A loop phenylalanine, set between a proline and a nearby tryptophan, is the landmark of this site on the head-to-tail stopper. Facing it is a helical minibinder of 77 residues.

Target: MVGPKFALLYTVTKIRPGTTVINDHGDETTTEEVTEEVAAAGWAEPSDVDKSAFTAPAHYEYALDLFADAGHIVVGDHVEVDGTRYKAIGRSNFDHGPFGWAPGLDVIKLGRSIG

Starting binder: SPKISEKEAQKILAELAKKALSLQKKAEAGQKNSKDVLKEYIDFISEAEKKLPEYSPEMKESIREMKKEFEELLLNQ

Structure prediction before any mutation:
């Protein structure tokens, strides 16, 4: 059952690192980064409660929640939002709630590198 | 009314998505029933409409359409 849909008025950029391939000469090379535009309903800074409830991976600070079109961003993807690059460090979906509404959104927890 | 920035408008839209997903999470946990969740969310949308400026007719139309869809969903509960 699909109900109301959020307006996806914003776009963010998903970035996947290049991979190592063997070229026609047998040399090991690294392919270019692959980018994909992903529609989004928006983003917001997490609350202190949200931050305390989530254990970010080493070297990352949980910095932003992104409400993205479902199925396009996975944990480990790099995502550029409003000119800043983040790493997806968490993902949740609530399309299977009890009142028949499927928002079609993933909540992507975005981490900022700390170094 | 003073014109709000694009960044402020974006925050309002993001809070609408965040609130909906928070309420749906509570419904999944059995903490709120479906009618109460929908009523609370419709009220939240109404408050967001008051805060949204004359910034973007497209944005205002999207919010109005979304509110109508939630009102229809509530009627079907």

All structures and binding outcomes here are computed, not measured. Each design modifies the best design so far and is compared with it. Substitutions are always in the binder, and the residues they touch are the target's.

Binder Ser34 rests against target Phe99. Which way does Ser34→Thr shift affinity?

Prediction: Neither way; affinity is likely unchanged. Threonine also touches Phe99, and its extra methyl seems to add little. Serine stays.

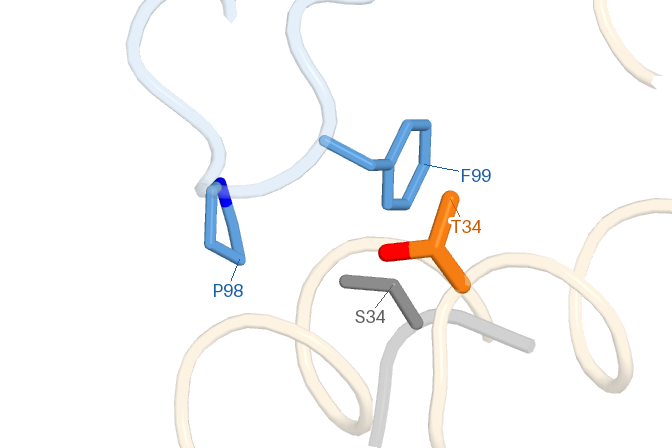
Ser34→Thr beside target Pro98 and Phe99, with the old side chain gray, the new one orange and target residues blue. Only one of the repeated predictions is pictured each time, with dashes for its possible hydrogen bonds; the text counts only contacts that most of the models share.

Leu21 nestles among target Phe67, Phe94, Pro103 and Val107, while Glu69 touches Pro4. Does binding go up, down or stay flat with Leu21→Pro and Glu69→Ala?

Prediction: Down. No reliable pose emerges. Proline plausibly disrupts helix 1, though the two effects cannot be separated.

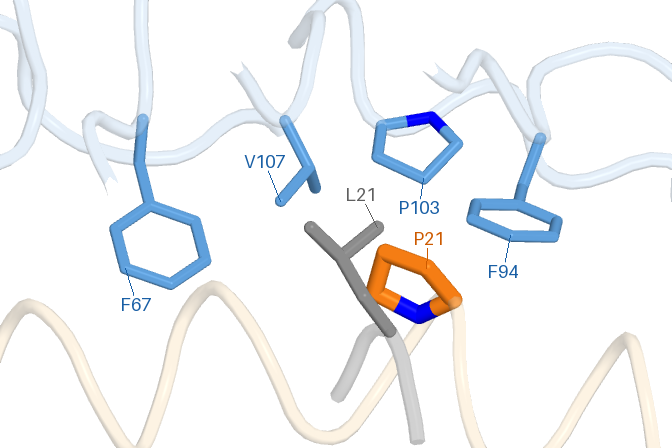
Leu21→Pro among target Phe67, Phe94, Pro103 and Val107.

Lys7 forms a salt bridge with target Asp82, Glu58 grazes Leu9, and Glu69 meets Pro4. Do Lys7→Ile, Glu58→Asp and Glu69→Met make a poorer binder?

Prediction: Yes, a poorer one. Its placement is uncertain, so the loss of the salt bridge is only one possible cause.

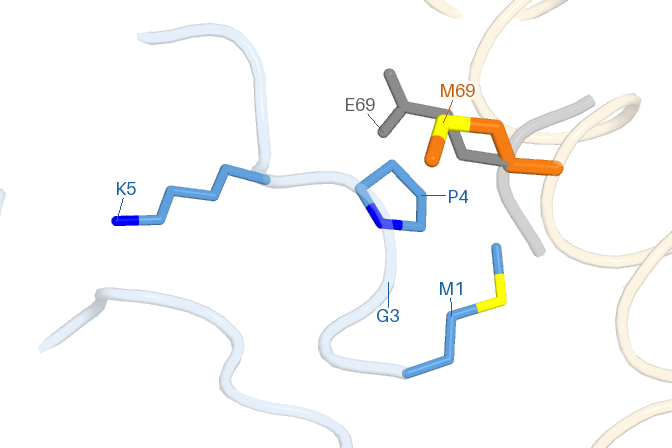
Glu69→Met near target Gly3, Pro4 and Lys5.

Ala14, in helix 1, lies against target Gly42 and Trp43. Where does Ala14→Arg send affinity?

Prediction: Downward; affinity likely drops. The complex cannot be modelled with confidence, perhaps because arginine is too large for so close an approach.

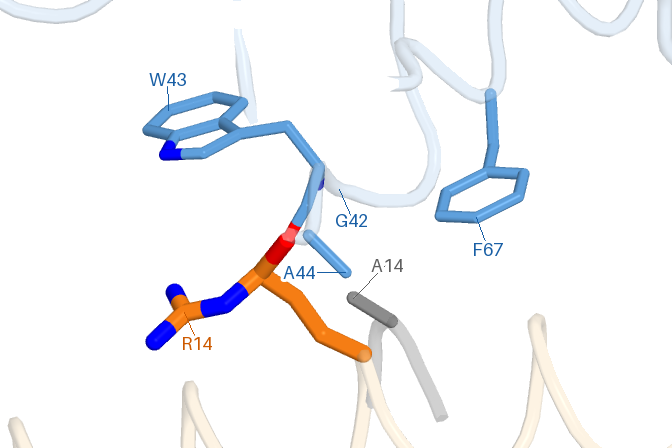
Ala14→Arg beside target Gly42, Trp43, Ala44 and Phe67.

Tyr41, in helix 2, just brushes target Phe6. Up, down or flat: how does Tyr41→Asn affect binding?

Prediction: Up, by a lot. Asn41 makes no lasting target contact. Elsewhere, binder Glu69 gains Gly3 and binder Ala20 loses Trp101, but these contacts do not explain so large a gain. Asn41 is carried forward.

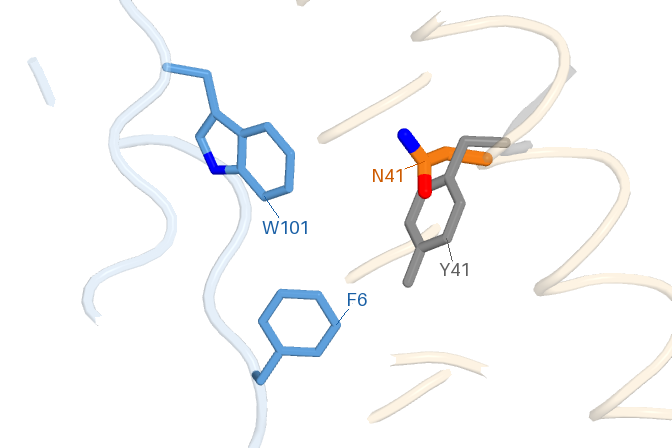
Tyr41→Asn near target Phe6 and Trp101.

Ala9 has no stable target contact, Leu13 skims Leu9 and Tyr10, and Phe70 leans on Pro4 and Trp101. Is the design with Ala9→Val, Leu13→Asp and Phe70→Ile a poorer binder?

Prediction: Yes, far poorer, with no dependable pose. Putting a charged aspartate beside nonpolar surface may be costly, but any of the three could contribute.

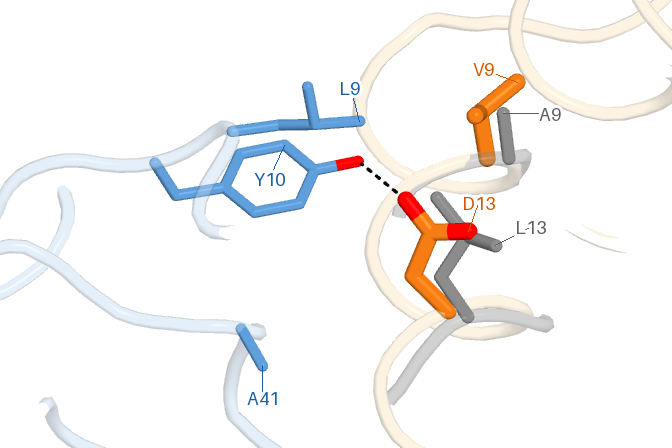
Leu13→Asp and Ala9→Val near target Leu9, Tyr10 and Ala41.

Leu13 lightly touches target Leu9 and Tyr10, Glu15 grazes Ala44, and Met66 sits on Phe6. In which direction do Leu13→Met, Glu15→Lys and Met66→Leu move affinity?

Prediction: Upward; affinity likely rises. Met13 settles against Tyr10, Leu66 reaches both Pro4 and Phe6, and Lys15 has no steady partner. Binder Phe70 also gains Phe6, although binder Lys18 loses a hydrogen bond to the Glu45 backbone and Glu69 leaves Gly3. Snugger nonpolar packing may outweigh those losses. All three substitutions are kept.

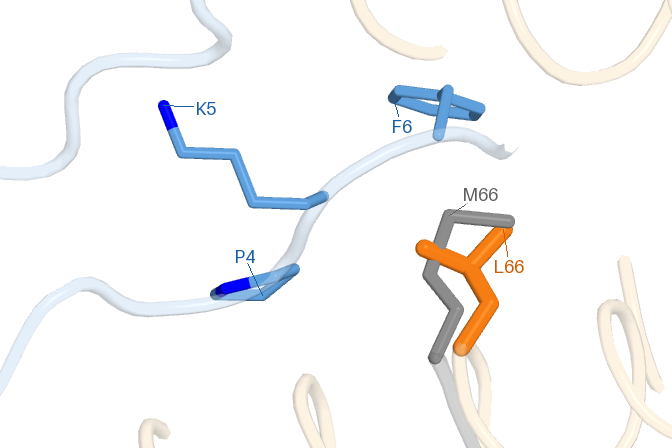
Met66→Leu beside target Pro4, Lys5 and Phe6.

Gln10 touches target Tyr10, Gly42 and Trp43 and hydrogen-bonds to the Trp43 backbone. Ala17 faces Phe6 and Phe67, and Gln77 brushes Phe99. Is binding up, down or flat with Gln10→Leu, Ala17→Lys and Gln77→Tyr?

Prediction: Sharply down. Leu10 loses Gly42 and the hydrogen bond, while Lys17 adds Ala41 and Tyr77 lies on Phe99. Binder Ala14 loses Gly42 and Trp43, suggesting that helix 1 no longer sits as closely.

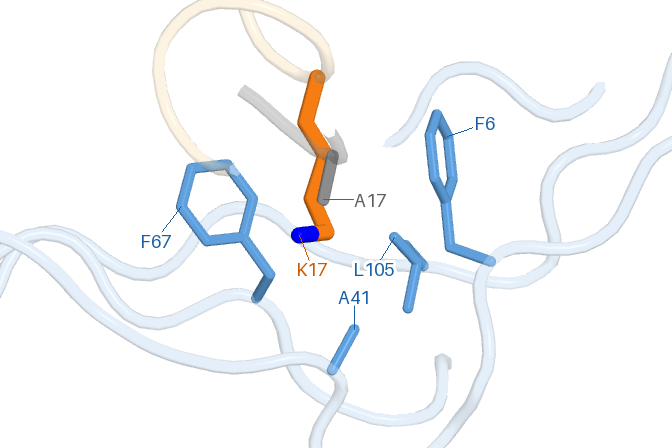
Ala17→Lys among target Phe6, Ala41, Phe67 and Leu105.

Ala20 meets target Phe6, and Ala27 meets Pro98. Do Ala20→Lys and Ala27→Val give a weaker binder?

Prediction: Yes, much weaker. No trustworthy arrangement appears, possibly because this face of helix 1 lacks room for the added bulk.

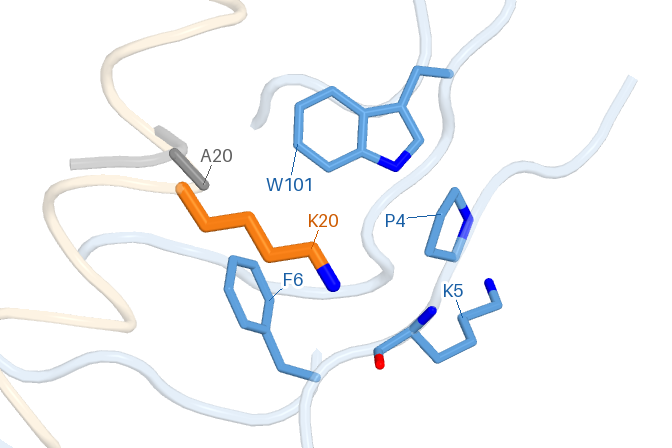
Ala20→Lys near target Pro4, Phe6 and Trp101.

Leu21 now fills a pocket of target Phe67, Phe94, Pro103, Leu105 and Val107. Which way does Leu21→Phe push affinity?

Prediction: Steeply downward. The ring touches the same residues, but among other shifts, binder Gln24 loses Pro103 and binder Phe70 loses Phe6. The pocket seems to prefer leucine's size and shape, so being nonpolar is probably not enough.

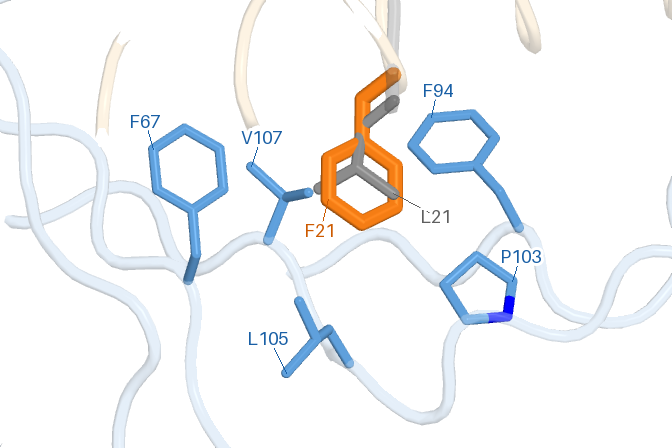
Leu21→Phe among target Phe67, Phe94, Pro103, Leu105 and Val107.

Val37 touches target Phe99. Phe70 and Leu73 both contact Pro4 and Trp101, with Phe70 also reaching Phe6. Up, down or flat for binding with Val37→Ile, Phe70→Trp and Leu73→Phe?

Prediction: Far down. Ile37 keeps Phe99, Trp70 loses Phe6, and Phe73 adds Gly3 and Phe99. Enlarging all three side chains may crowd the interface despite the new contacts.

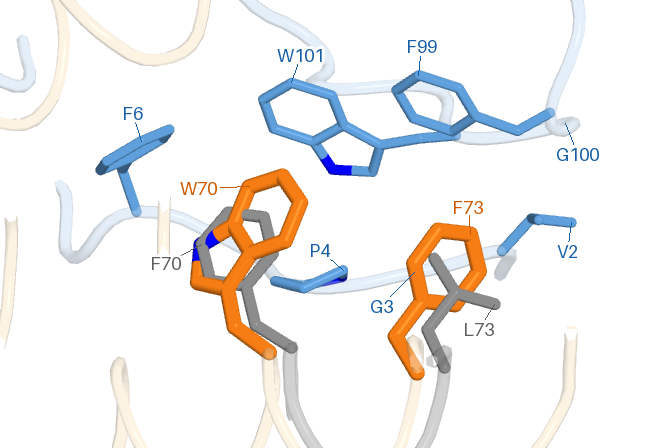
Leu73→Phe and Phe70→Trp near target Gly3, Pro4, Phe6, Phe99 and Trp101.

Lys25 lies along target Phe94, Ser34 against Phe99, and Phe70 among Pro4, Phe6 and Trp101. Is the binder poorer with Lys25→Leu, Ser34→Lys and Phe70→Arg?

Prediction: Yes, by a wide margin. Leu25 keeps Phe94 and Lys34 adds Trp101. Arg70 trades Phe6 and Trp101 for a hydrogen bond to the Lys5 backbone. Binder Leu21 also loses Leu105 and Val107, and binder Gln24 its bond to Phe94. New charges beside aromatic surface may unsettle the fit.

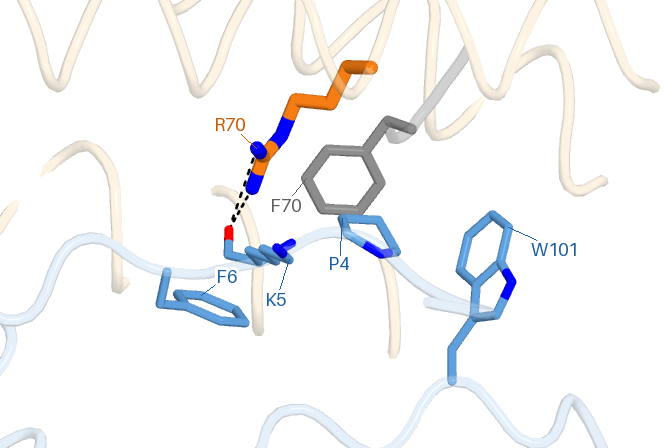
Phe70→Arg beside target Pro4, Lys5, Phe6 and Trp101.

Lys18 forms a salt bridge with target Asp50 and leans on Phe67, while Phe70 still touches Pro4, Phe6 and Trp101. Where do Lys18→Arg and Phe70→Met take affinity?

Prediction: Upward; affinity likely rises. Arg18 keeps Phe67, pairs with Asp65 instead of Asp50, and hydrogen-bonds to the backbones of Ala44 and Glu45. Met70 retains Pro4 and Trp101. Arginine's broad charged tip can serve several partners at once, a plausible benefit, though neither substitution is tested alone. Both carry forward.

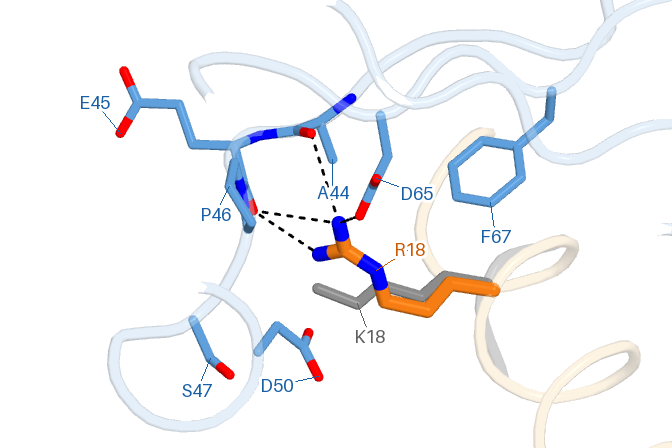
Lys18→Arg near target Ala44, Glu45, Asp50, Asp65 and Phe67.

Arg18 now engages target Ala44, Glu45, Asp65 and Phe67. Does Arg18→Tyr leave binding up, down or flat?

Prediction: Down. Tyrosine keeps Phe67 and hydrogen-bonds to Asp50, which apparently cannot replace the salt bridge and backbone bonds.

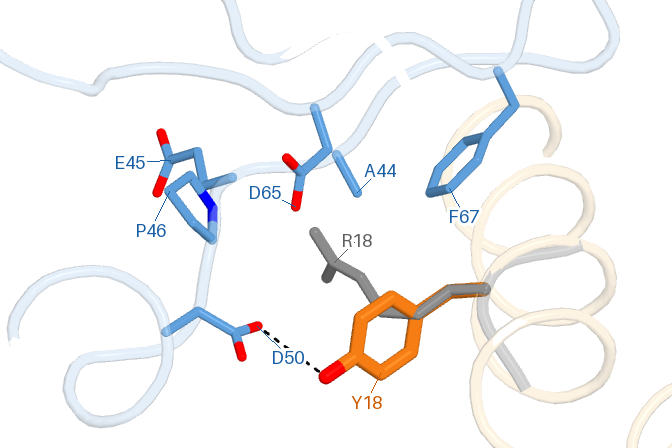
Arg18→Tyr near target Ala44, Glu45, Asp50, Asp65 and Phe67.

Gln24 touches target Phe94, Trp101 and Pro103, hydrogen-bonding to the backbones of Phe94 and Trp101. Does Gln24→Tyr make a poorer binder?

Prediction: Yes, a poorer one. Tyrosine keeps those partners and adds a bond to the Gly97 backbone. However, binder Leu21, Ala27 and Leu38 lose Val107, Pro98 and Phe99 respectively, so the ring may displace its neighbours.

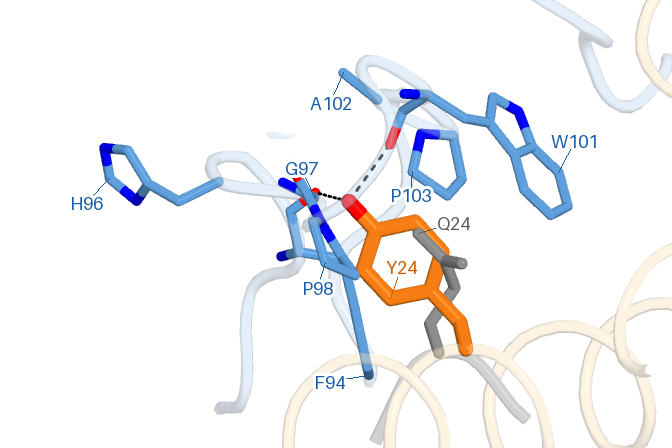
Gln24→Tyr among target Phe94, Gly97, Trp101 and Pro103.

Neither Glu8 nor Asn76 touches the target consistently. Which way do Glu8→Ile and Asn76→Gln shift affinity?

Prediction: Neither way; affinity likely holds. Ile8 finds no regular partner and Gln76 only grazes target Met1, probably too peripheral to matter. Neither is kept.

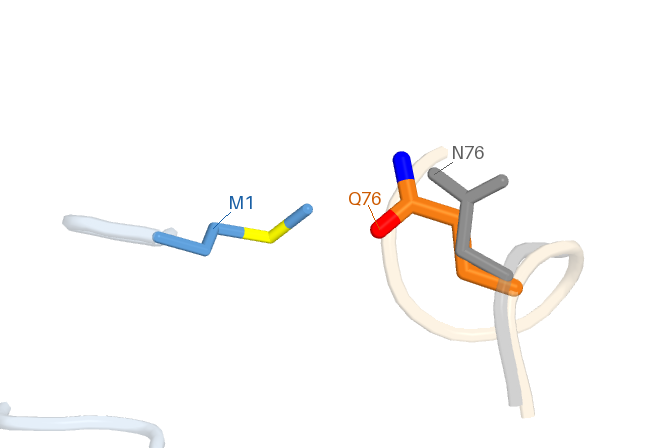
Asn76→Gln near target Met1.

The best design overall combines Leu13→Met, Glu15→Lys, Lys18→Arg, Tyr41→Asn, Met66→Leu and Phe70→Met. Its interface is confidently modelled, and it is predicted to bind far better than the start.

Final binder: SPKISEKEAQKIMAKLARKALSLQKKAEAGQKNSKDVLKENIDFISEAEKKLPEYSPEMKESIRELKKEMEELLLNQ

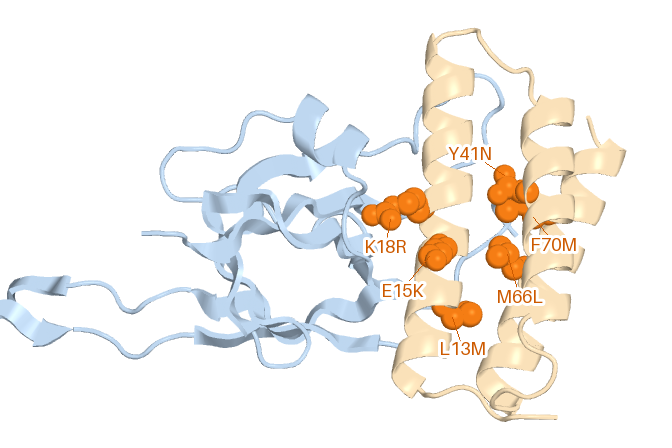
The final complex, with the target pale blue, the binder pale orange and side chains that differ from the start as orange spheres.

So what does this target want? The predictions favor a close-fitting helix 1, with small alanines at binder positions 14, 17 and 20 against target Phe6, Trp43 and Phe67, and leucine at 21 in the nonpolar pocket. Around them, they favor polar side chains that reach the target's backbone: binder Gln10, Gln24 and Arg18, the last also pairing with target Asp65.

On the other helices, binder Ser34, Val37 and Leu38 cover target Phe99, while nonpolar Leu66, Met70 and Leu73 cover the patch of target Pro4, Phe6 and Trp101. Asparagine is strongly favored over tyrosine at binder position 41, for reasons the contacts leave open.

The predictions argue against arginine at 14, phenylalanine at 21 and tyrosine at 18 or 24. Less certainly, since these come with other substitutions, they also disfavor proline at 21 and charges at 13, 17, 20 or 70.